# Mutating a minibinder against Nonomuraea MutT

The target was MutT from Nonomuraea, an 8-oxo-dGTP pyrophosphatase of the NUDIX family. Its binding site comprised a short helical stretch, neighbouring loops and a little of one strand, mixing nonpolar side chains with acidic ones.

Target sequence: MTEIPLRRFTARVLPVDARGRVLLLYGFDPAHPDSPYWFTIGGAAEKEESLEQAAARELFEEVGITAAPERFGRPLETHTVEFSFADRAYVQDQTYFPVRVDTAEVRFDHMEEIELATTLGHRWWGADELEASGEVYHPPILPALIRRAAAPS

Starting minibinder, 91 residues: MSDEEAQDLLDFLEGAQPYSRVEKPLVERGDAAKAETKRLRAEGRHEEADAIFAKRLRYRDLLREVAKAFGNPERRERRRDVIEAKVKALQ

The predicted pose of the binder on its target:
Amino acid sequence: MTEIPLRRFTARVLPVDARGRVLLLYGFDPAHPDSPYWFTIGGAAEKEESLEQAAARELFEEVGITAAPERFGRPLETHTVEFSFADRAYVQDQTYFPVRVDTAEVRFDHMEEIELATTLGHRWWGADELEASGEVYHPPILPALIRRAAAPS
Amino acid sequence: MSDEEAQDLLDFLEGAQPYSRVEKPLVERGDAAKAETKRLRAEGRHEEADAIFAKRLRYRDLLREVAKAFGNPERRERRRDVIEAKVKALQ
Repeated sequence: MTEIPLRRFTARVLPVDARGRVLLLYGFDPAHPDSPYWFTIGGAAEKEESLEQAAARELFEEVGITAAPERFGRPLETHTVEFSFADRAYVQDQTYFPVRVDTAEVRFDHMEEIELATTLGHRWWGADELEASGEVYHPPILPALIRRAAAPS
Repeated sequence: MSDEEAQDLLDFLEGAQPYSRVEKPLVERGDAAKAETKRLRAEGRHEEADAIFAKRLRYRDLLREVAKAFGNPERRERRRDVIEAKVKALQ
């Protein structure tokens, strides 16, 4: 376990389908492999990358869906979390972007290898469905974020 | 998979190598297969790309088992047989 957390600035993505559902991933932290959870697509912005560019890149890498950076408008939420993965700890500024998408098809071809190994599944979730499900998910406000992402603009 | 990478995984099962030591080569092997798959598809060589993609998934499956074994001896023992089999299949 590291003694010094890594600081990251992350873009999280809520892709919204025609039915107002949001695509989430299901996976585990190696430190707690028996406690999988639902979480948003996304990851850290790279050097010289805007958050909108990171959102577009992460969406494509993790689930194979293309959306230009200009499609990522006003964020739904920004907050800071402490996050651990295996033996590393992070302090992450999380910025959440909605994006409407035309396809339900998900492809993992472009996913990074550790994510591919620790991601067990995916599902399009409605907000009420997730809230009532009894499932473990992060962030705790995720059903509210889904409602906001799905709301007519 | 090299003999050294395989031995490091066996040593990890015994608690003699850390998770990060064995994670890195598996990620690198997966990344190489990912890049080769992309190249083959761009060249229209889809059957060959599918074969390399299948090899990538074998590395993914091994990495998944190693990740599930992280943290303590009980997890390593629970996963020993499957990890050893997957290491042998990739040598």

All structures and binding outcomes here came from computation, and nothing was measured.

At the start, the binder's helix 3 lay across target Phe28, Ile114, Leu116 and Ala117. Helix 2 reached target His110 and Met111, while helix 4 met the target loop carrying Pro33 and Asp34. Each design was made from, and compared with, the best so far, called the baseline.

## 1. Positions 53 and 64

With glutamate in place of both Phe53 and Arg64 in binder helix 3, predicted affinity fell sharply. No reliable binding pose emerged. Phe53 had only grazed target Asp109, but Arg64 had rested against target Phe28, Ala117 and Leu120 and hydrogen-bonded to the backbone of Leu116, Ala117 and Thr119. Glutamate cannot donate such bonds, and both mutations brought negative charge toward an acidic site, so either could have contributed.

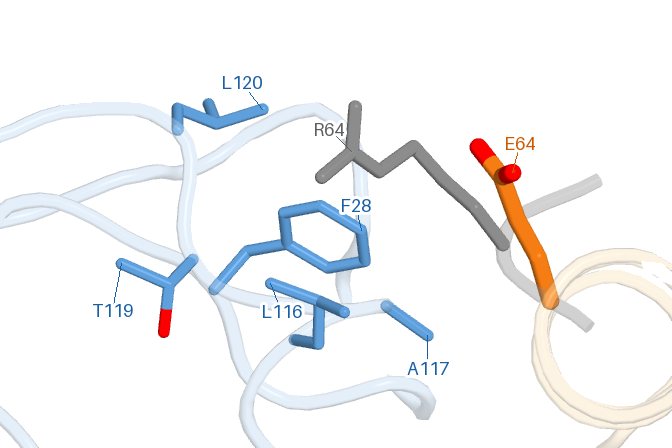
Glutamate (orange) in place of binder Arg64 (gray), with target Phe28, Leu116, Ala117, Thr119 and Leu120 in blue. Dashes in these pictures mark polar contacts in a single prediction; the text follows the consensus of the predictions, so the two can differ.

## 2. Positions 64 and 70

Lysine in place of both Arg64 and Phe70 of the binder made predicted affinity fall steeply. The complex could not be modelled with confidence. Lysine kept arginine's charge but lacked the broad guanidinium group that can bridge backbone carbonyls. Phe70, in a loop, had lain against target Pro30, Ala31, Ala86 and Asp87, and the effect of replacing it could not be separated.

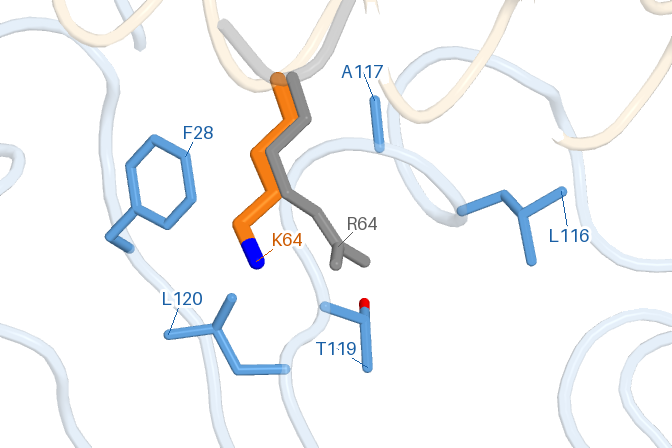
Lysine in place of binder Arg64, laid onto the earlier pose beside target Phe28, Leu116, Ala117 and Thr119.

## 3. Positions 30 and 67

The binder received histidine in place of Gly30 and asparagine in place of Ala67, and predicted affinity fell far below the baseline. Its placement became uncertain. Gly30, in helix 2, had brushed target Glu113, while Ala67, in helix 3, had nestled against target Phe28 and Pro30. A polar amide may have suited those rings poorly, or histidine may have lacked room.

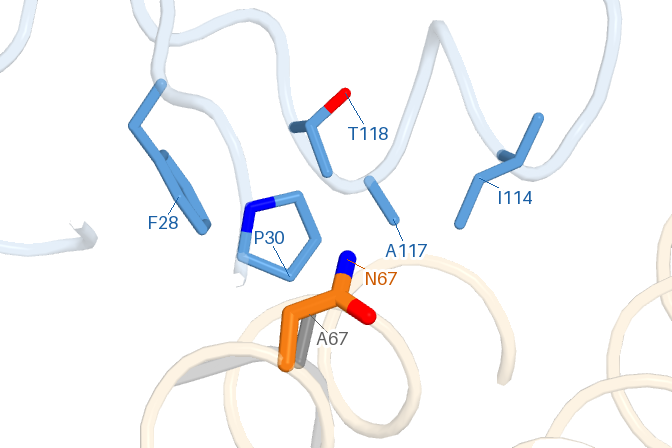
Asparagine in place of binder Ala67, overlaid on the earlier pose near target Phe28, Pro30 and Thr118.

## 4. Position 71

Alanine in place of binder Gly71 caused a large fall in predicted affinity. No dependable pose remained, although this loop residue had made no lasting contact with the target, so contacts did not explain the result. Glycine can adopt backbone angles that are unfavorable for alanine, and the loop may have needed that freedom.

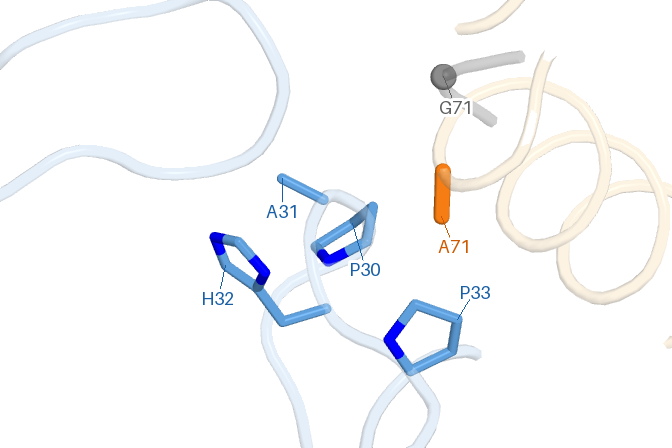
Alanine in place of binder Gly71, with target Pro30, Ala31, His32 and Pro33.

## 5. Position 31

With alanine in place of Asp31 in binder helix 2, predicted affinity rose. The aspartate had sat close to target Glu113, putting like charges together, whereas alanine only skimmed that residue. The gain probably came from relieving repulsion, which can improve an interface without adding a bond. This design became the baseline.

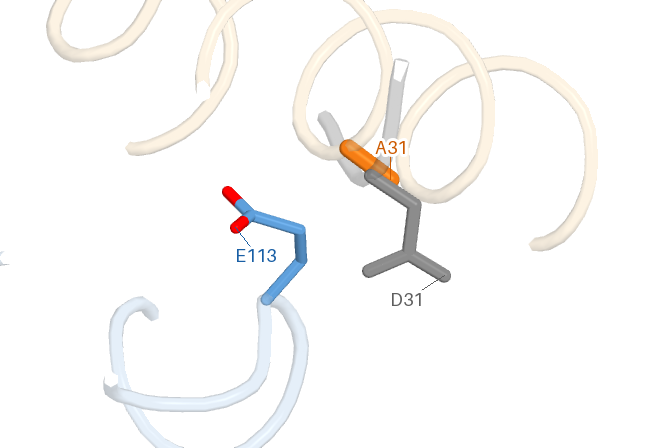
Alanine in place of binder Asp31, beside target Glu113.

## 6. Positions 23 and 31

Glycine in place of Glu23 came with asparagine in place of Ala31, both in binder helix 2, and predicted affinity fell heavily. The binder found no convincing pose. Glu23 had leaned on target Ile114, and glycine both removed that side chain and risked loosening the helix. Asparagine, near target Glu113, also favors helices less than alanine does.

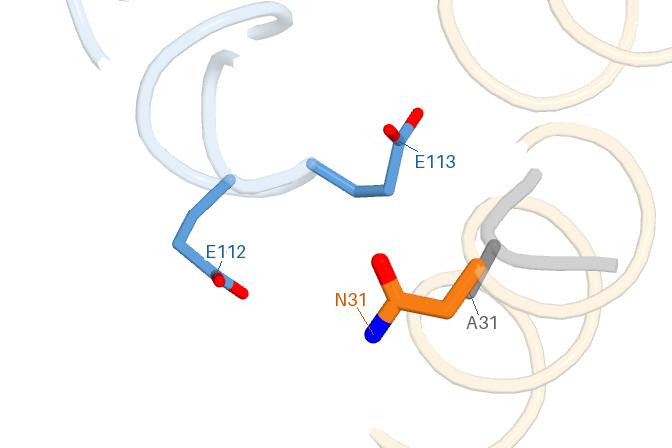
Asparagine in place of binder Ala31, with target Glu112 and Glu113.

## 7. Positions 19 and 68

When the binder carried asparagine in place of Tyr19 and alanine in place of Lys68, predicted affinity fell greatly. Tyr19 had lightly touched target Ile114, while asparagine made no steady contact. Ala68 still met target Phe28 and Pro33, as lysine had.

Nearby, binder Ala67 lost target Phe28, and binder Phe70 lost target Pro30 and Ala31. This looser packing may have outweighed a new salt bridge between binder Arg75 and target Asp34.

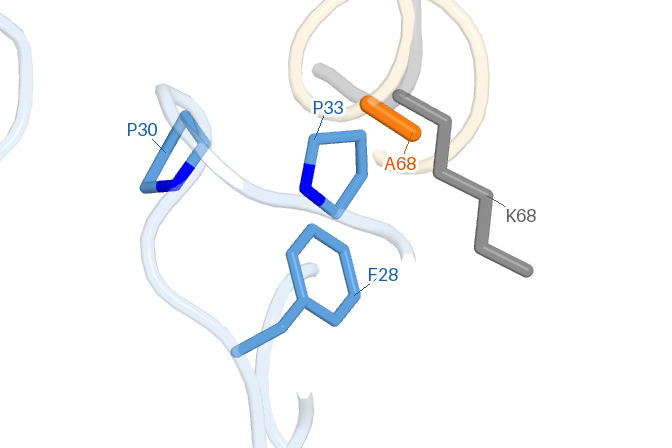
Alanine in place of binder Lys68, with target Phe28, Pro30 and Pro33.

## 8. Positions 53 and 64

Arginine in place of binder Phe53, together with leucine in place of Arg64, brought a steep fall in predicted affinity. Arg53 formed a salt bridge with target Asp109, and binder Arg60 gained a hydrogen bond to the backbone of target Leu116. Leu64 stayed against target Phe28 and Ala117, but lost Leu120 and all of arginine's backbone bonds. The new contacts apparently could not make up for that loss.

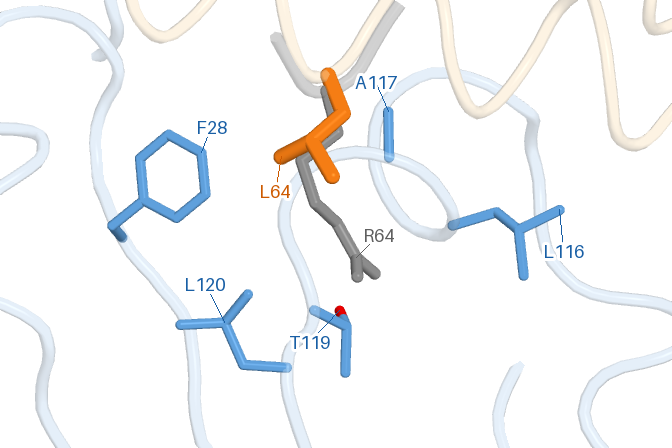
Leucine in place of binder Arg64, among target Phe28, Leu116, Ala117, Thr119 and Leu120.

## 9. Positions 33 and 57

The binder took leucine in place of Ala33 and tyrosine in place of Leu57, and predicted affinity rose. Neither original residue had steadily touched the target. Tyr57, in helix 3, now reached target Leu116, plausibly because its longer aromatic side chain could cover that nonpolar surface. Leu33, in helix 2, stayed off the interface, though it might have helped within the binder. Both mutations entered the baseline.

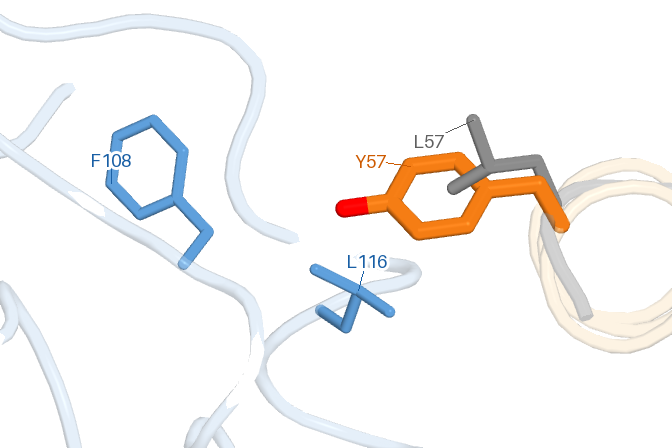
Tyrosine in place of binder Leu57, with target Phe108 and Leu116.

## 10. Positions 27 and 70

With methionine in place of binder Val27 and valine in place of Phe70, predicted affinity fell sharply. Met27 pressed against target Glu113 and Ile114, which Val27 had scarcely reached, and binder Tyr19 picked up target Ala86. Val70 retained target Pro30 but gave up Ala31, Ala86 and Asp87. Branched valine may have strained the loop, or methionine may have crowded the target helix, but the contacts did not settle the cause.

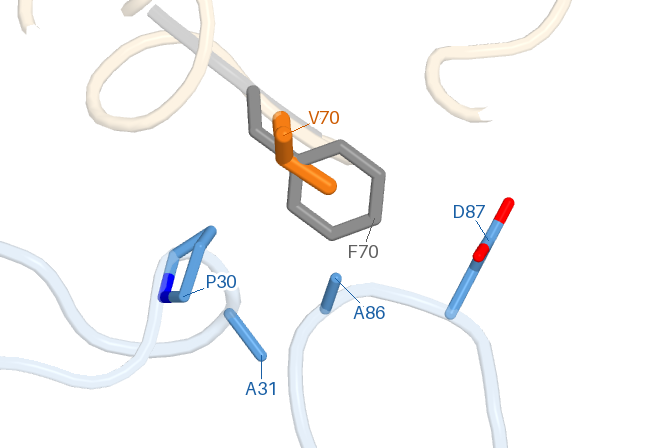
Valine in place of binder Phe70, with target Pro30, Ala31, Ala86 and Asp87.

## 11. Positions 64 and 68

Glutamine in place of Arg64 and methionine in place of Lys68, both in binder helix 3, produced a large fall in predicted affinity. Gln64 still lay against target Phe28 and Ala117 and bonded to the latter's backbone. However, it lost target Leu120 and the bonds to Leu116 and Thr119, which binder Arg60 took up. Met68 preserved lysine's contacts with target Phe28 and Pro33, making the shorter side chain at position 64 the likelier cause.

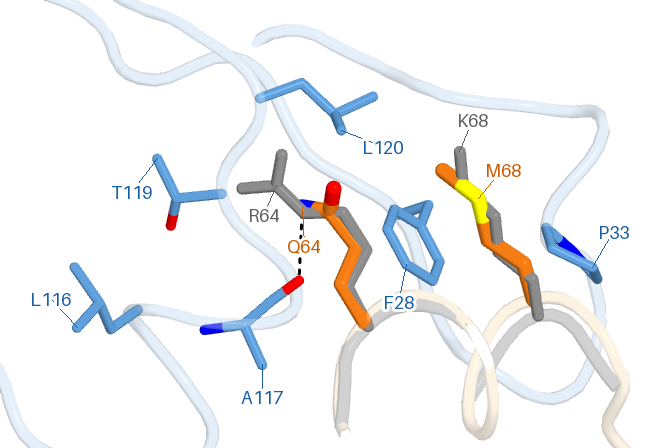
Glutamine in place of binder Arg64 and methionine in place of Lys68, with target Phe28, Pro33, Leu116, Ala117 and Thr119.

## 12. Position 68

On its own, methionine in place of binder Lys68 left predicted affinity about level. It covered target Phe28 and Pro33 as lysine had, and binder Tyr19 gained contact with target Ala86. Position 68 therefore seemed not to need a charge, which pointed to the replacement of Arg64 as the cause of the preceding fall. The baseline kept lysine.

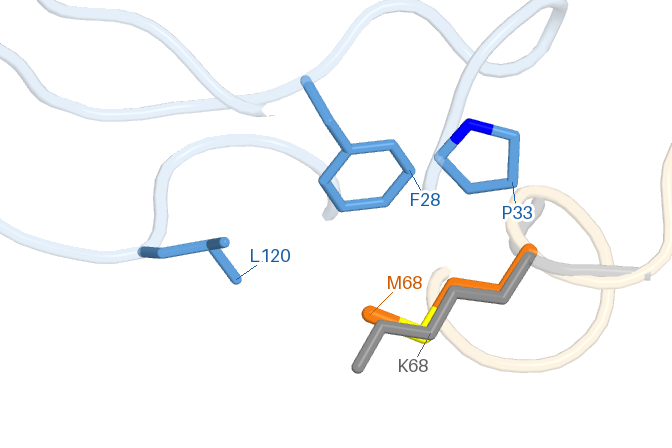
Methionine in place of binder Lys68, with target Phe28, Pro33 and Leu120.

## 13. Position 67

With isoleucine in place of binder Ala67, predicted affinity was essentially unchanged. The larger side chain kept target Pro30 and exchanged Phe28 for Thr118. Binder Val27 and Leu63 gained packing against target Ile114 and Glu113, respectively.

On the other hand, binder Arg64 lost its bond to target Leu116, binder Phe70 left target Pro30 and Ala31, and binder Arg41 approached the like-charged target Arg107. Gains and losses seemed to cancel, and alanine stayed.

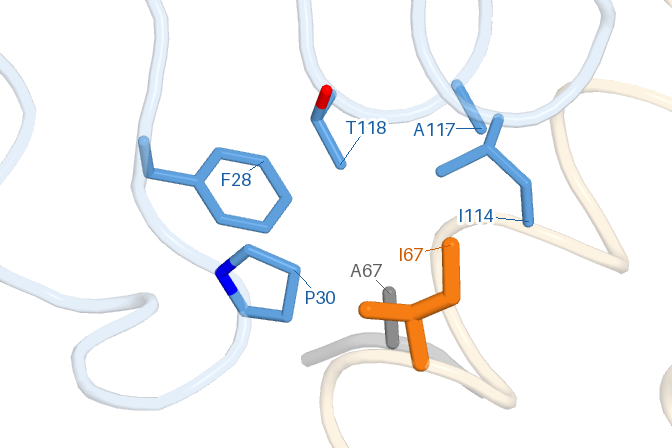
Isoleucine in place of binder Ala67, near target Phe28, Pro30 and Thr118.

## 14. Positions 64 and 68

This design put isoleucine in place of binder Arg64 and leucine in place of Lys68, and predicted affinity fell a long way. No trustworthy pose was obtained. Both nonpolar side chains could in principle suit target Phe28, but isoleucine could not reproduce arginine's hydrogen bonds to the target backbone, a likely problem shared with leucine in design 8.

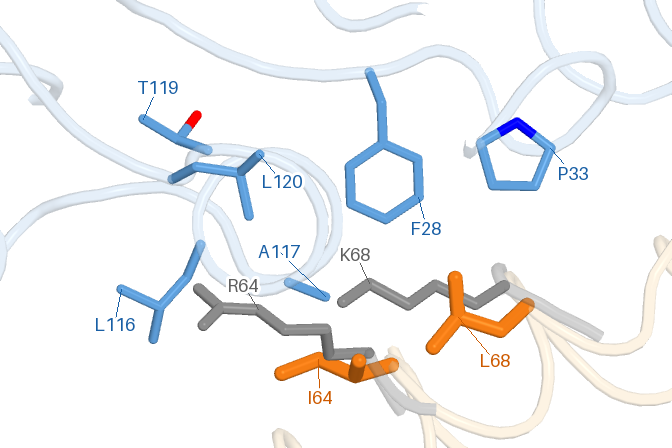
Isoleucine in place of binder Arg64 and leucine in place of Lys68, with target Phe28, Pro33, Ala117 and Leu120.

## 15. Positions 63 and 78

Given glutamate in place of Leu63 and glutamine in place of Arg78, the binder's predicted affinity fell steeply. Its position on the target was unresolved. Leu63, in helix 3, had covered target Ile114 and Ala117, where burying a charge would be costly. Arg78, in helix 4, had formed a salt bridge with target Asp34 that neutral glutamine could not make. Either change might have been responsible.

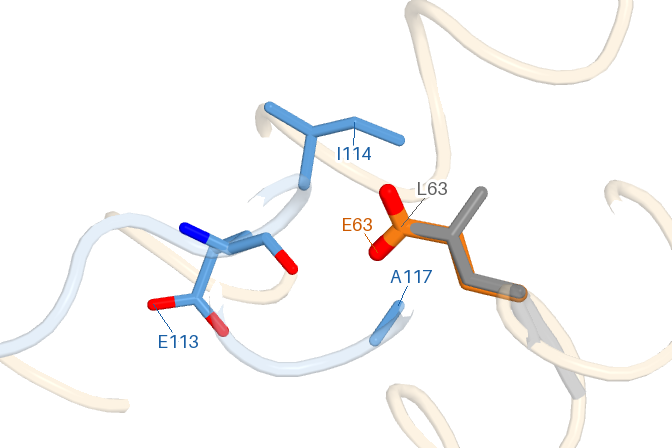
Glutamate in place of binder Leu63, superimposed on the earlier pose with target Glu113, Ile114 and Ala117.

## 16. Positions 31 and 60

Lysine in place of binder Ala31 and phenylalanine in place of Arg60 made predicted affinity fall greatly. Lysine might have complemented target Glu113, but no credible pose supported that pairing. Arg60, in helix 3, had stretched along target Leu116 and Ala117, and a rigid ring may have fitted there less well than its flexible chain. The two effects remained entangled.

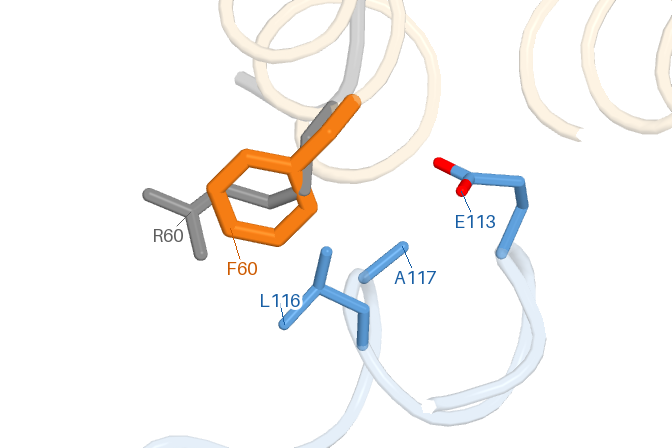
Phenylalanine in place of binder Arg60, with target Glu113, Leu116 and Ala117.

## 17. Positions 53 and 70

With serine in place of binder Phe53 and glycine in place of Phe70, predicted affinity rose. Neither new residue held a steady target contact. The faint touch on target Asp109 disappeared, as did Phe70's packing against target Pro30, Ala31, Ala86 and Asp87, and binder Ala67 lost target Pro30.

These losses did not explain the gain. Glycine may have eased the loop in a way lysine and valine could not, or serine may have better suited an exposed position. Both mutations were carried into the baseline.

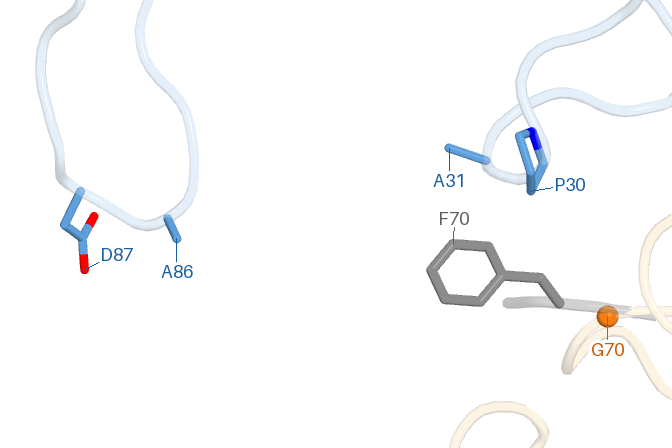
Glycine in place of binder Phe70, with target Pro30, Ala31, Ala86 and Asp87.

## 18. Positions 34 and 78

Valine in place of binder Lys34, paired with tyrosine in place of Arg78, led to a large fall in predicted affinity. From helix 2, Lys34 had lain against target His110 and hydrogen-bonded to the backbone of His110 and Met111, whereas valine merely grazed target Glu113. Tyr78 lost the salt bridge to target Asp34 and found no stable partner. The pose shifted, plausibly because polar anchors on both flanks were gone.

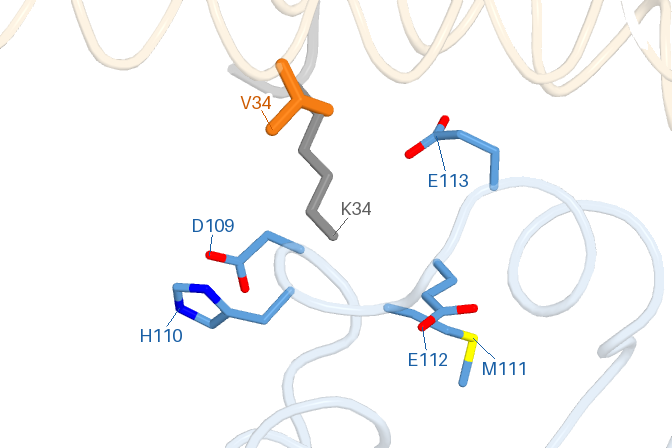
Valine in place of binder Lys34, with target His110, Met111 and Glu113.

## The final design and what the target favored

Design 17 was the best overall, with predicted affinity far above that of the start. It carried alanine in place of Asp31, leucine in place of Ala33, serine in place of Phe53, tyrosine in place of Leu57 and glycine in place of Phe70.

Final sequence: MSDEEAQDLLDFLEGAQPYSRVEKPLVERGAALKAETKRLRAEGRHEEADAISAKRYRYRDLLREVAKAGGNPERRERRRDVIEAKVKALQ

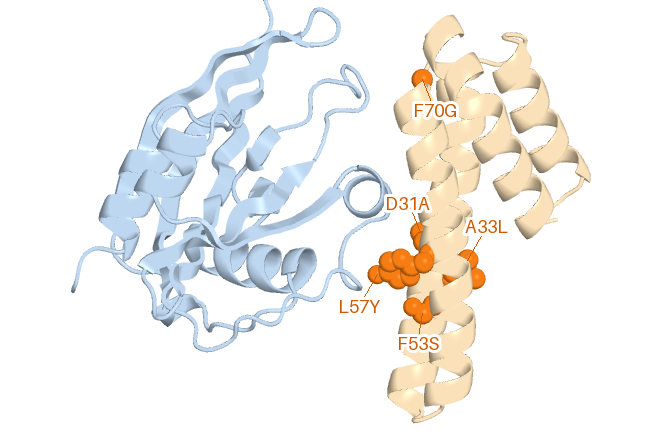
The final complex, with the target pale blue, the binder pale orange and side chains that differ from the start as orange spheres.

The predictions most consistently favored arginine at binder position 64, bonding to the backbone of target Leu116, Ala117 and Thr119. Every design that replaced it fared far worse, although each carried a second mutation. Around it, binder Tyr57, Arg60, Leu63 and Glu23 supplied aromatic or aliphatic surface to the patch of target Ile114, Leu116 and Ala117. Near target Phe28, binder position 67 accepted alanine or isoleucine, and position 68 accepted the long chain of lysine or methionine.

On the flanks, the favored designs kept long, positive side chains: binder Lys34 for the backbone of target His110 and Met111, binder Arg56 for target Glu113 and the backbone of Asp109 and Met111, and binder Arg78 for target Asp34. None of these was tested alone. The predictions also preferred small, neutral alanine at binder position 31 and glycine at 71, with glycine at 70 favored alongside serine at 53.

They argued against an acid facing target Glu113 and, less directly, against polar groups at binder positions 63 and 67 or trading hydrogen bonds to the target backbone for nonpolar packing.